# Fitting a minibinder to a mycobacterial nitroreductase family protein

A tryptophan, able both to pack against a partner and to donate a hydrogen bond, stood out in this site on a nitroreductase/quinone reductase family protein from Mycobacterium sp. Around it lay greasy helices, strands and positively charged loops. Every structure and binding effect described here was inferred by computation, and none was observed.

The target: MDADPANVHPLVLFAVRRIINPVERAMLLSRLHRFAGSSTLMLLTYTGRKSGQRFTVPVGYRQDGNTLASFTPFAWSKNLHGDADVEVILRGEQRRGTATVVTDPELVAPALATYLEGNSGDARFFKVRLDGTQHPNLDDVAAVAPHTAMITIRLEQ

The starting binder, a 69-residue minibinder with three helices: MSDKEKAREEIDEIYDRLKEANEKDSKKVVEEALEELFKIFEKYKISPEDHMEFLIEFLFRVQQVLAEE

Modelled complex:
Amino acid sequence: MDADPANVHPLVLFAVRRIINPVERAMLLSRLHRFAGSSTLMLLTYTGRKSGQRFTVPVGYRQDGNTLASFTPFAWSKNLHGDADVEVILRGEQRRGTATVVTDPELVAPALATYLEGNSGDARFFKVRLDGTQHPNLDDVAAVAPHTAMITIRLEQ
Amino acid sequence: MSDKEKAREEIDEIYDRLKEANEKDSKKVVEEALEELFKIFEKYKISPEDHMEFLIEFLFRVQQVLAEE
């Protein structure tokens, strides 16, 4: 019924339980679960290449037909090199797919700019200023692209 | 620059440190980061409504920091 604690990293849940009062904690966890059903966030589950364990991360996404694109500046994306099998919770539905990673800044920069045009609320996370309310600053995009991975997921039909 | 914008800039510094930390003691990292976040809320007198917004975004991003190879 509620968000499965397995959808929230155990160490995050531990910190939340120790620092945040019970009422605020319940509201927070409920909202994190609601985001998994949203049109802008999905839960991505992958297998750790070193441990063999499964990990779930919440990521923003853009869908184009049967392909999802997502971006992260964090190292966990290294687990997706080499056509990794993944699962996603996409708008409340569990889907399977194959993920690949693109790191070439010449490819990442224009894709990230397009993504942020449609997902401008994520711009701050990537250290990209907005020119106006929805237009990513292209100099900032170019600056962060070398340190940003683009994840492409082809969904199983 | 508004207090909320100043808070966002300081919160962004937490993300920078999390990205660079790459430490084995992820429990300590998460606890310290969350404590720092609440200090920023107090420093800039961030409204309770905005607490929830910032907390959700912050914990969402921390889960990516904790994701392992």

That tryptophan was the target's W76, and the binder lay against it with its third helix and short tail. A script chose the substitutions, and each candidate was compared with the parent, the best design up to that point.

## 1. K24E

The K24E variant was predicted to keep the parent's affinity. This binder loop position made no lasting contact as lysine or glutamate, so the reversed charge apparently had no partner to affect. The parent stayed.

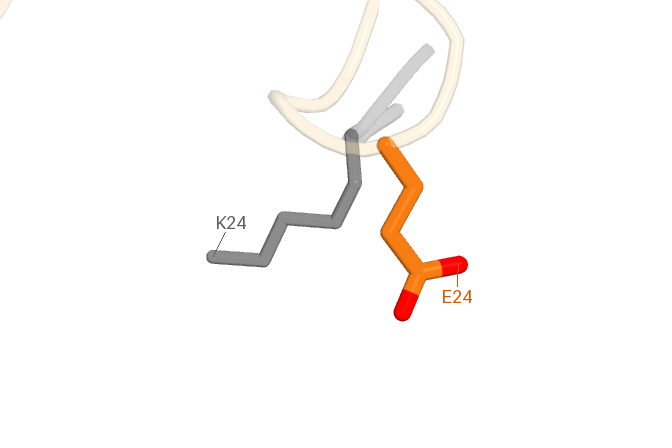
K24E is shown with no target residue near enough to draw; in all close-ups the old side chain is gray, the new one orange and the target's residues blue. Throughout, dashed lines are the polar contacts of just the one model drawn; the text goes by what most predictions agree on, which may be fewer bonds.

## 2. E69D

With E69D, modelled binding strengthened. The binder's terminal glutamate had formed salt bridges with target R49 and K50. The shorter aspartate kept the K50 bridge, hydrogen-bonded to R49 through its own backbone and touched target A75. Binder E68 also gained contacts with that loop, suggesting a closer fit for the whole tail. This became the parent.

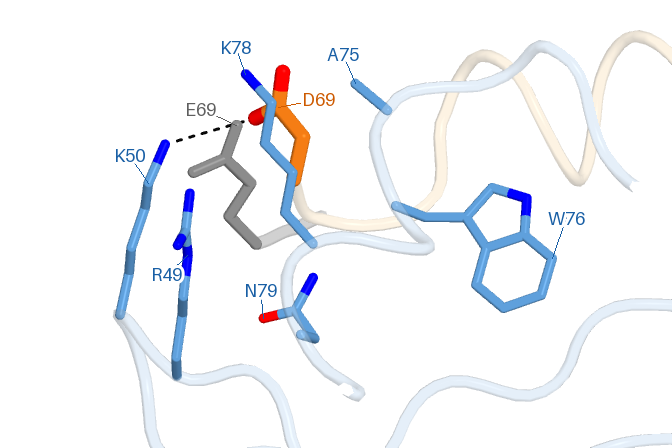
E69D is shown with target R49, K50, A75 and W76.

## 3. L34F and E68G

L34F and E68G came together, and predicted affinity rose. In helix 2, phenylalanine added target V16 to leucine's contacts with A15, I19 and I20. In the tail, glycine gave up glutamate's side-chain contacts but kept the backbone hydrogen bonds to target Y46 and N79. Binder D69 traded its salt bridge for hydrogen bonds to the backbone of target R49 and K50. Either substitution might have been responsible, and both were carried forward.

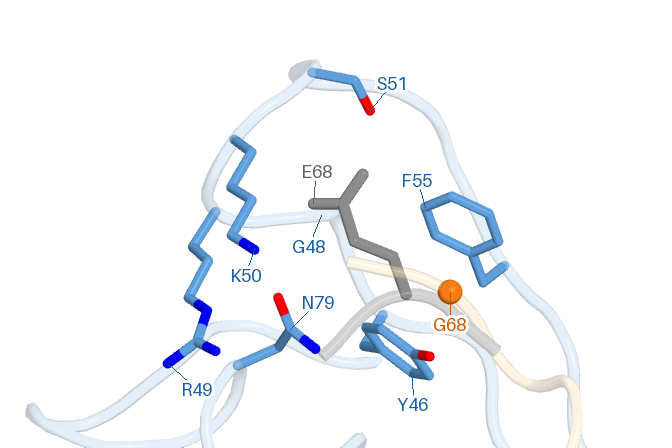
E68G is shown with target Y46, R49, K50, S51 and N79.

## 4. A67F and G68W

The A67F and G68W variant was predicted to lose much of its affinity, and it could not be placed reliably. The alanine had rested on target W76, while the glycine's backbone bonded to Y46 and N79. Two large rings probably overcrowded this stretch, and the pair was dropped.

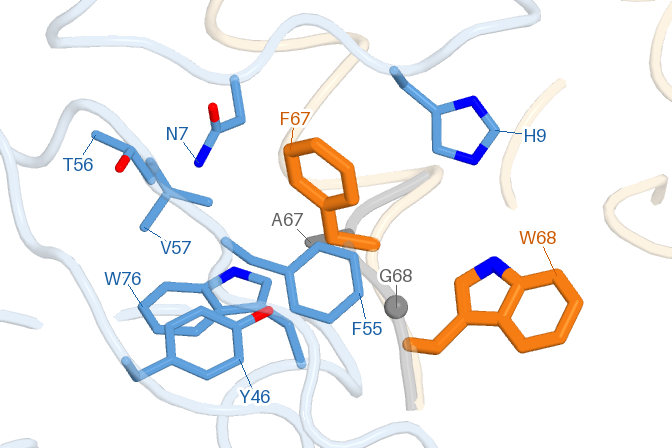
A67F and G68W are shown with target Y46, F55, V57 and W76.

## 5. F60M and V62E

My reading of the models was that F60M with V62E left binding unchanged. In helix 3, methionine lost target L32 but still covered L41 and P58. Valine had only grazed target V12, so glutamate had little to disrupt. Neither was kept.

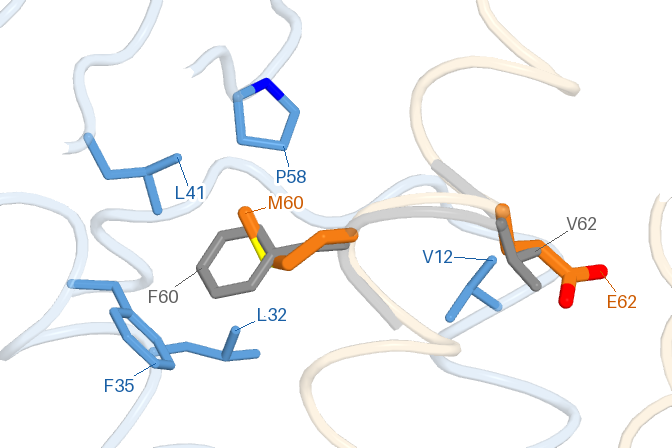
F60M and V62E are shown with target V12, L32, L41 and P58.

## 6. R61S and Q64M

When R61S and Q64M were introduced, computed affinity fell sharply, with no trustworthy pose. The arginine had lain on target F125. The glutamine had packed against target F74 and W76 while hydrogen-bonding to T72, W76 and the P58 backbone. Methionine could not reproduce that network, a plausible cause, though the serine may have contributed. Both were discarded.

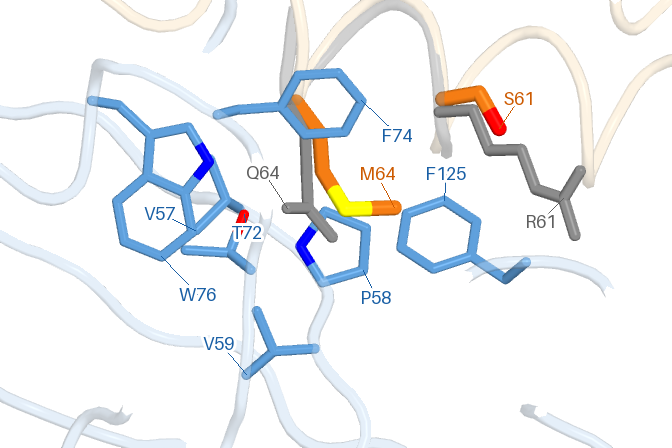
R61S and Q64M are shown with target P58, T72, F74, W76 and F125.

## 7. Y15F

The Y15F variant was expected to bind about as well as the parent. Neither ring, in helix 1, touched the target consistently, so the hydroxyl seemed dispensable here. Tyrosine stayed.

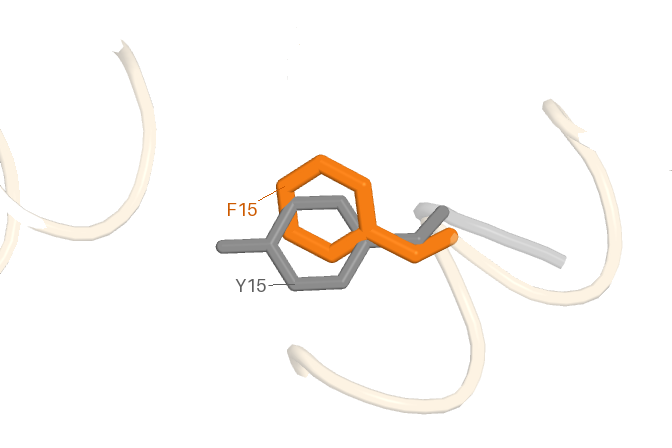
Y15F is shown with no target residue near enough to draw.

## 8. Q63L and Q64K

From the models, I inferred that Q63L with Q64K greatly weakened binding, and the binder's placement became uncertain. Q63 had bonded to the backbone of target H9, which a leucine side chain could not do. Lysine could donate hydrogen bonds but, unlike Q64, not accept them. The two effects could not be separated, and the parent stood.

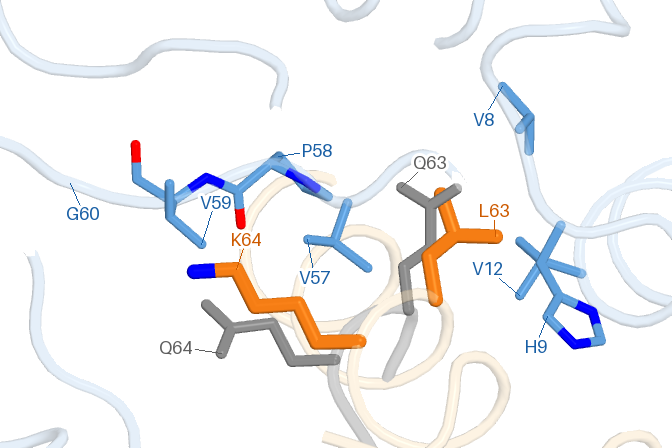
Q63L and Q64K, laid onto the parent's pose, are shown with target V8, H9, V57 and P58.

## 9. K19G

K19G removed a side chain from helix 1, and predicted affinity held steady. The lysine had no persistent target contact in this parent, so little seemed to be lost. Glycine was not adopted.

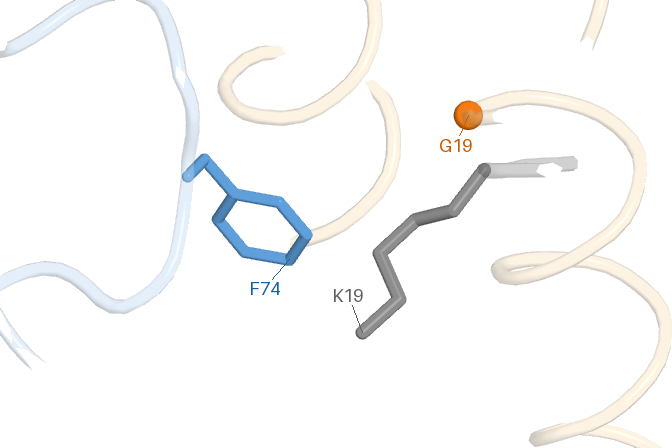
K19G is shown with target F74.

## 10. V30Y and R61M

The V30Y and R61M variant was predicted to match the parent. In helix 2, tyrosine only brushed target L11, where valine had packed. Methionine removed a positive charge near target R124 and touched both F74 and F125, but binder Q64 lost its bond to target T72. Gains and losses may have cancelled, and neither substitution was kept.

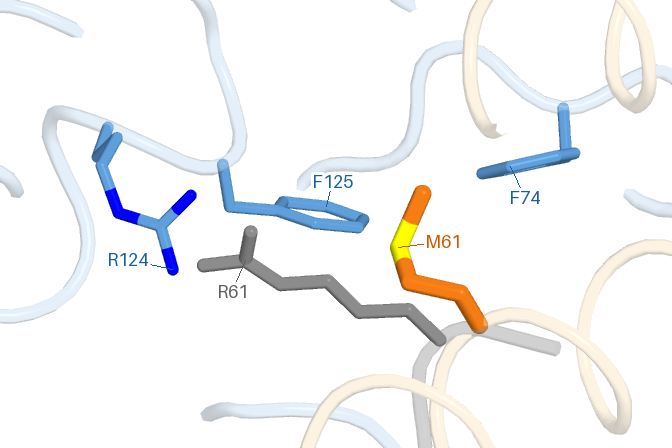
R61M is shown with target F74, R124 and F125.

## 11. I56Y

I56Y, by my reading of the prediction, left binding where it was. Isoleucine in helix 3 had touched target R31, and tyrosine also reached L32, F35 and L41. The broader contact brought no evident benefit, and the parent remained.

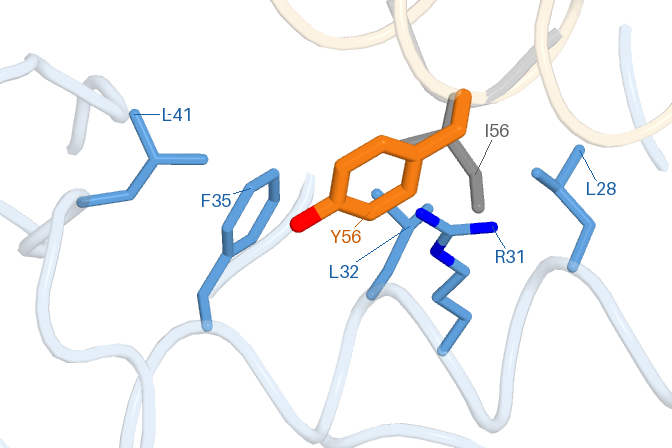
I56Y is shown with target R31, L32, F35 and L41.

## 12. R61P

With R61P, computed affinity rose. Proline packed against target F74 and F125 and removed the like charge beside R124. Methionine had done as much without a gain, although alongside V30Y, so proline may also have reshaped helix 3. Helix 1 engaged further, with binder E5 pairing with target R124 and binder Y15 meeting target F125. This became the parent.

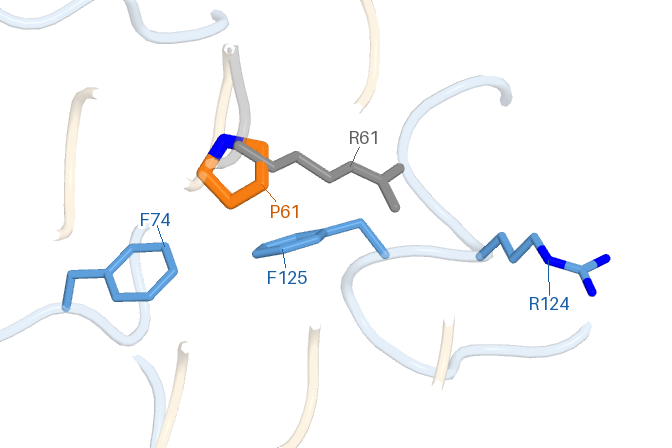
R61P is shown with target F74, R124 and F125.

## 13. Q63S

The Q63S variant was predicted to bind far more weakly. Glutamine had packed on target V8 and P58 and hydrogen-bonded to the backbone of N7 and H9. Serine kept only P58, apparently too short to secure the target's N-terminal segment in this pose. It was set aside.

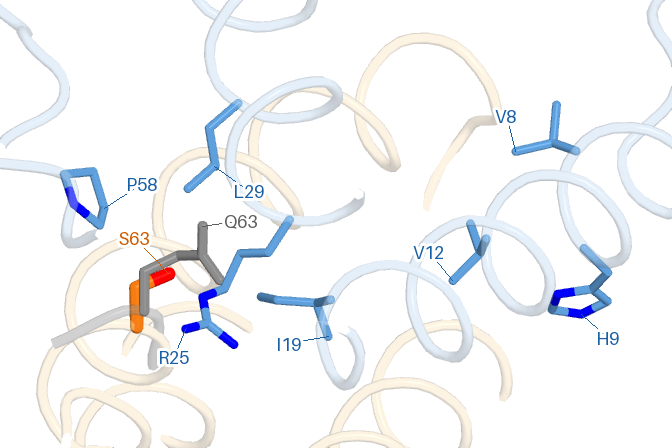
Q63S is shown with target V8, H9 and P58.

## 14. E31V

I took the models to mean that E31V weakened binding severely. In helix 2, glutamate had rested on target L11, whereas valine met V16 in a shifted pose. Binder E5 lost target R124, and binder K19 lost target F125. The rearrangement may have mattered more than the local chemistry. The parent stayed.

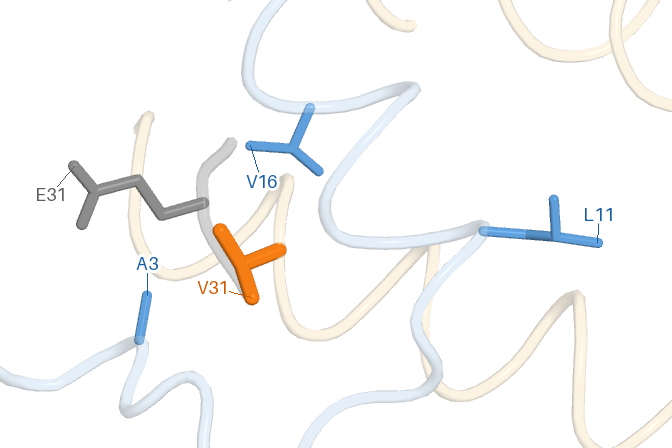
E31V is shown with target A3, L11 and V16.

## 15. F60V and Q63S

F60V was combined with Q63S, and predicted affinity rose. Valine kept target L41 and P58 but lost V59, and serine again touched only P58. The pose shifted, with helix 2 leaving target L11 and gaining contacts with I19 and I20.

Q63S alone had been very costly on this same parent, so F60V made the difference, perhaps by leaving room for the binder to resettle. Valine was never tested alone, however. The pair was carried forward.

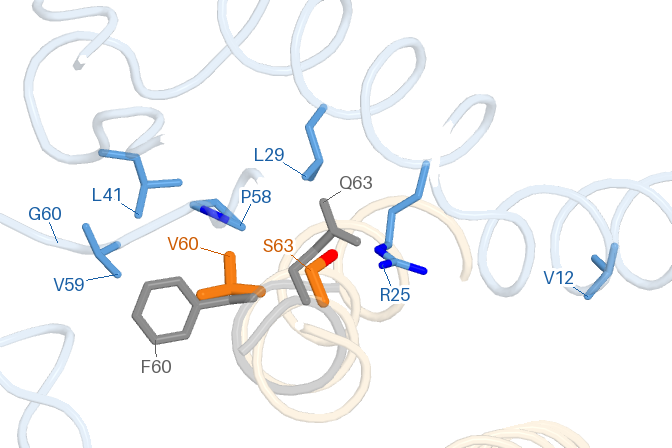
F60V and Q63S are shown with target L41, P58 and V59.

## 16. D16E and Q64Y

The D16E and Q64Y variant was predicted to suffer a large loss of affinity. Glutamate preserved helix 1's salt bridge with target K127. Tyrosine packed more widely than glutamine but lost the hydrogen bonds to target T72 and W76, and the pose moved. I suspected the tyrosine, though it was not isolated. Both were dropped.

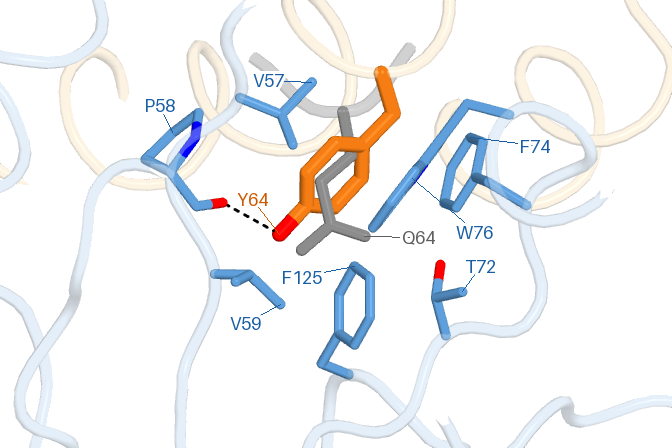
Q64Y is shown with target P58, T72, F74, W76 and F125.

## 17. V65L

My inference from the models was that V65L greatly weakened binding. Both side chains touched target F74, but with leucine the binder shifted, and helix 1 lost contacts with target R124 and F125. The extra length probably acted as a wedge. Valine stayed.

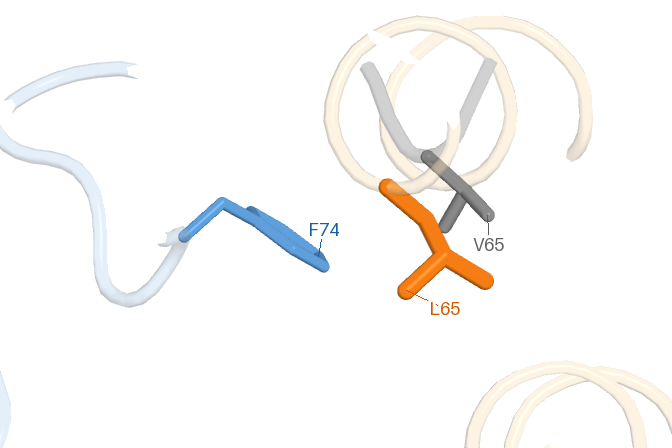
V65L is shown with target F74.

## 18. K24E

K24E was made again on the current parent, and modelled affinity held steady. The loop position still had no regular target partner with either charge, and lysine was retained.

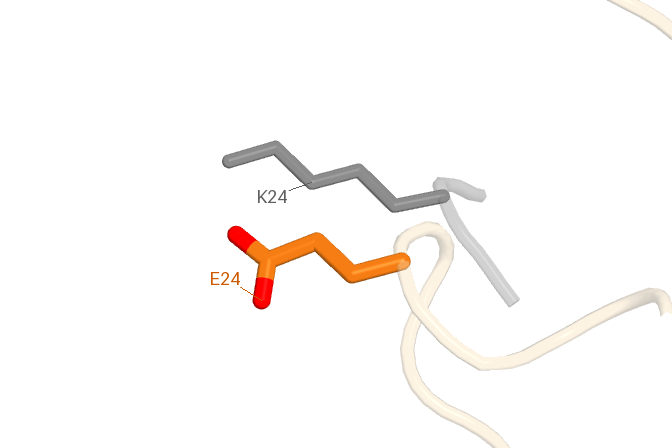
K24E is shown with no target residue near enough to draw.

## 19. E31V and E57M

The E31V and E57M variant was expected to keep the parent's affinity. Neither glutamate had a stable target contact by then. Valine touched target A3, and methionine found no partner. The earlier cost of E31V may have depended on the old pose, although E57M could have compensated. Neither was kept.

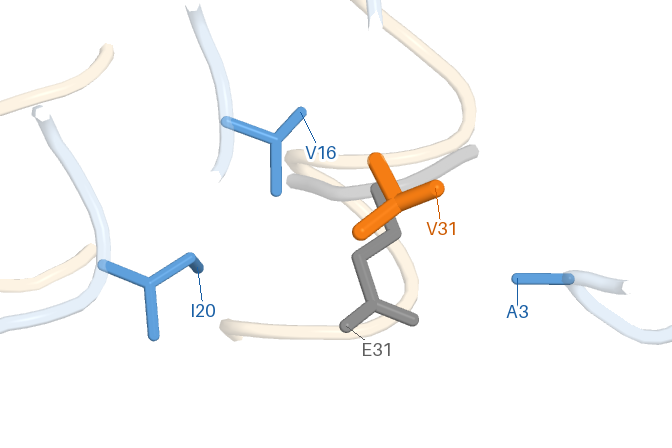
E31V is shown with target A3, V16 and I20.

## What the target wanted

The best design was candidate 15, carrying L34F, F60V, R61P, Q63S, E68G and E69D. It was predicted to bind far better than the start, with a confidently modelled interface.

Its sequence: MSDKEKAREEIDEIYDRLKEANEKDSKKVVEEAFEELFKIFEKYKISPEDHMEFLIEFLVPVSQVLAGD

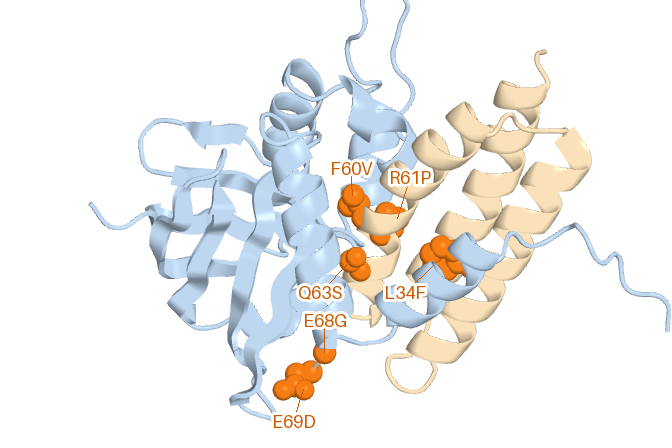
The final complex is shown with the target pale blue, the binder pale orange and the side chains that differ from the start as orange spheres.

The predictions favored glutamine at binder position 64, bonding to target T72, W76 and the P58 backbone. Every candidate replacing it fared far worse, though each carried a second substitution. Around it they favored compact side chains: V60 on target L41 and P58, P61 on target F74 and F125, and V65 on target F74. Serine at 63 was favored only together with V60.

In the tail, they favored a small A67 against target W76, G68 with its backbone bonded to target Y46 and N79, and a short, acidic D69 at the target's R49–S51 loop. Hydrophobic F34, F38, L59 and L66 covered the target's greasy helices, while acidic E5, D12 and D16 met target R124 and K127. Most of those supporting positions were never tested individually.

The models argued against paired large rings at 67 and 68, a longer side chain at 65, and giving up the hydrogen bonds at 64 for broader packing.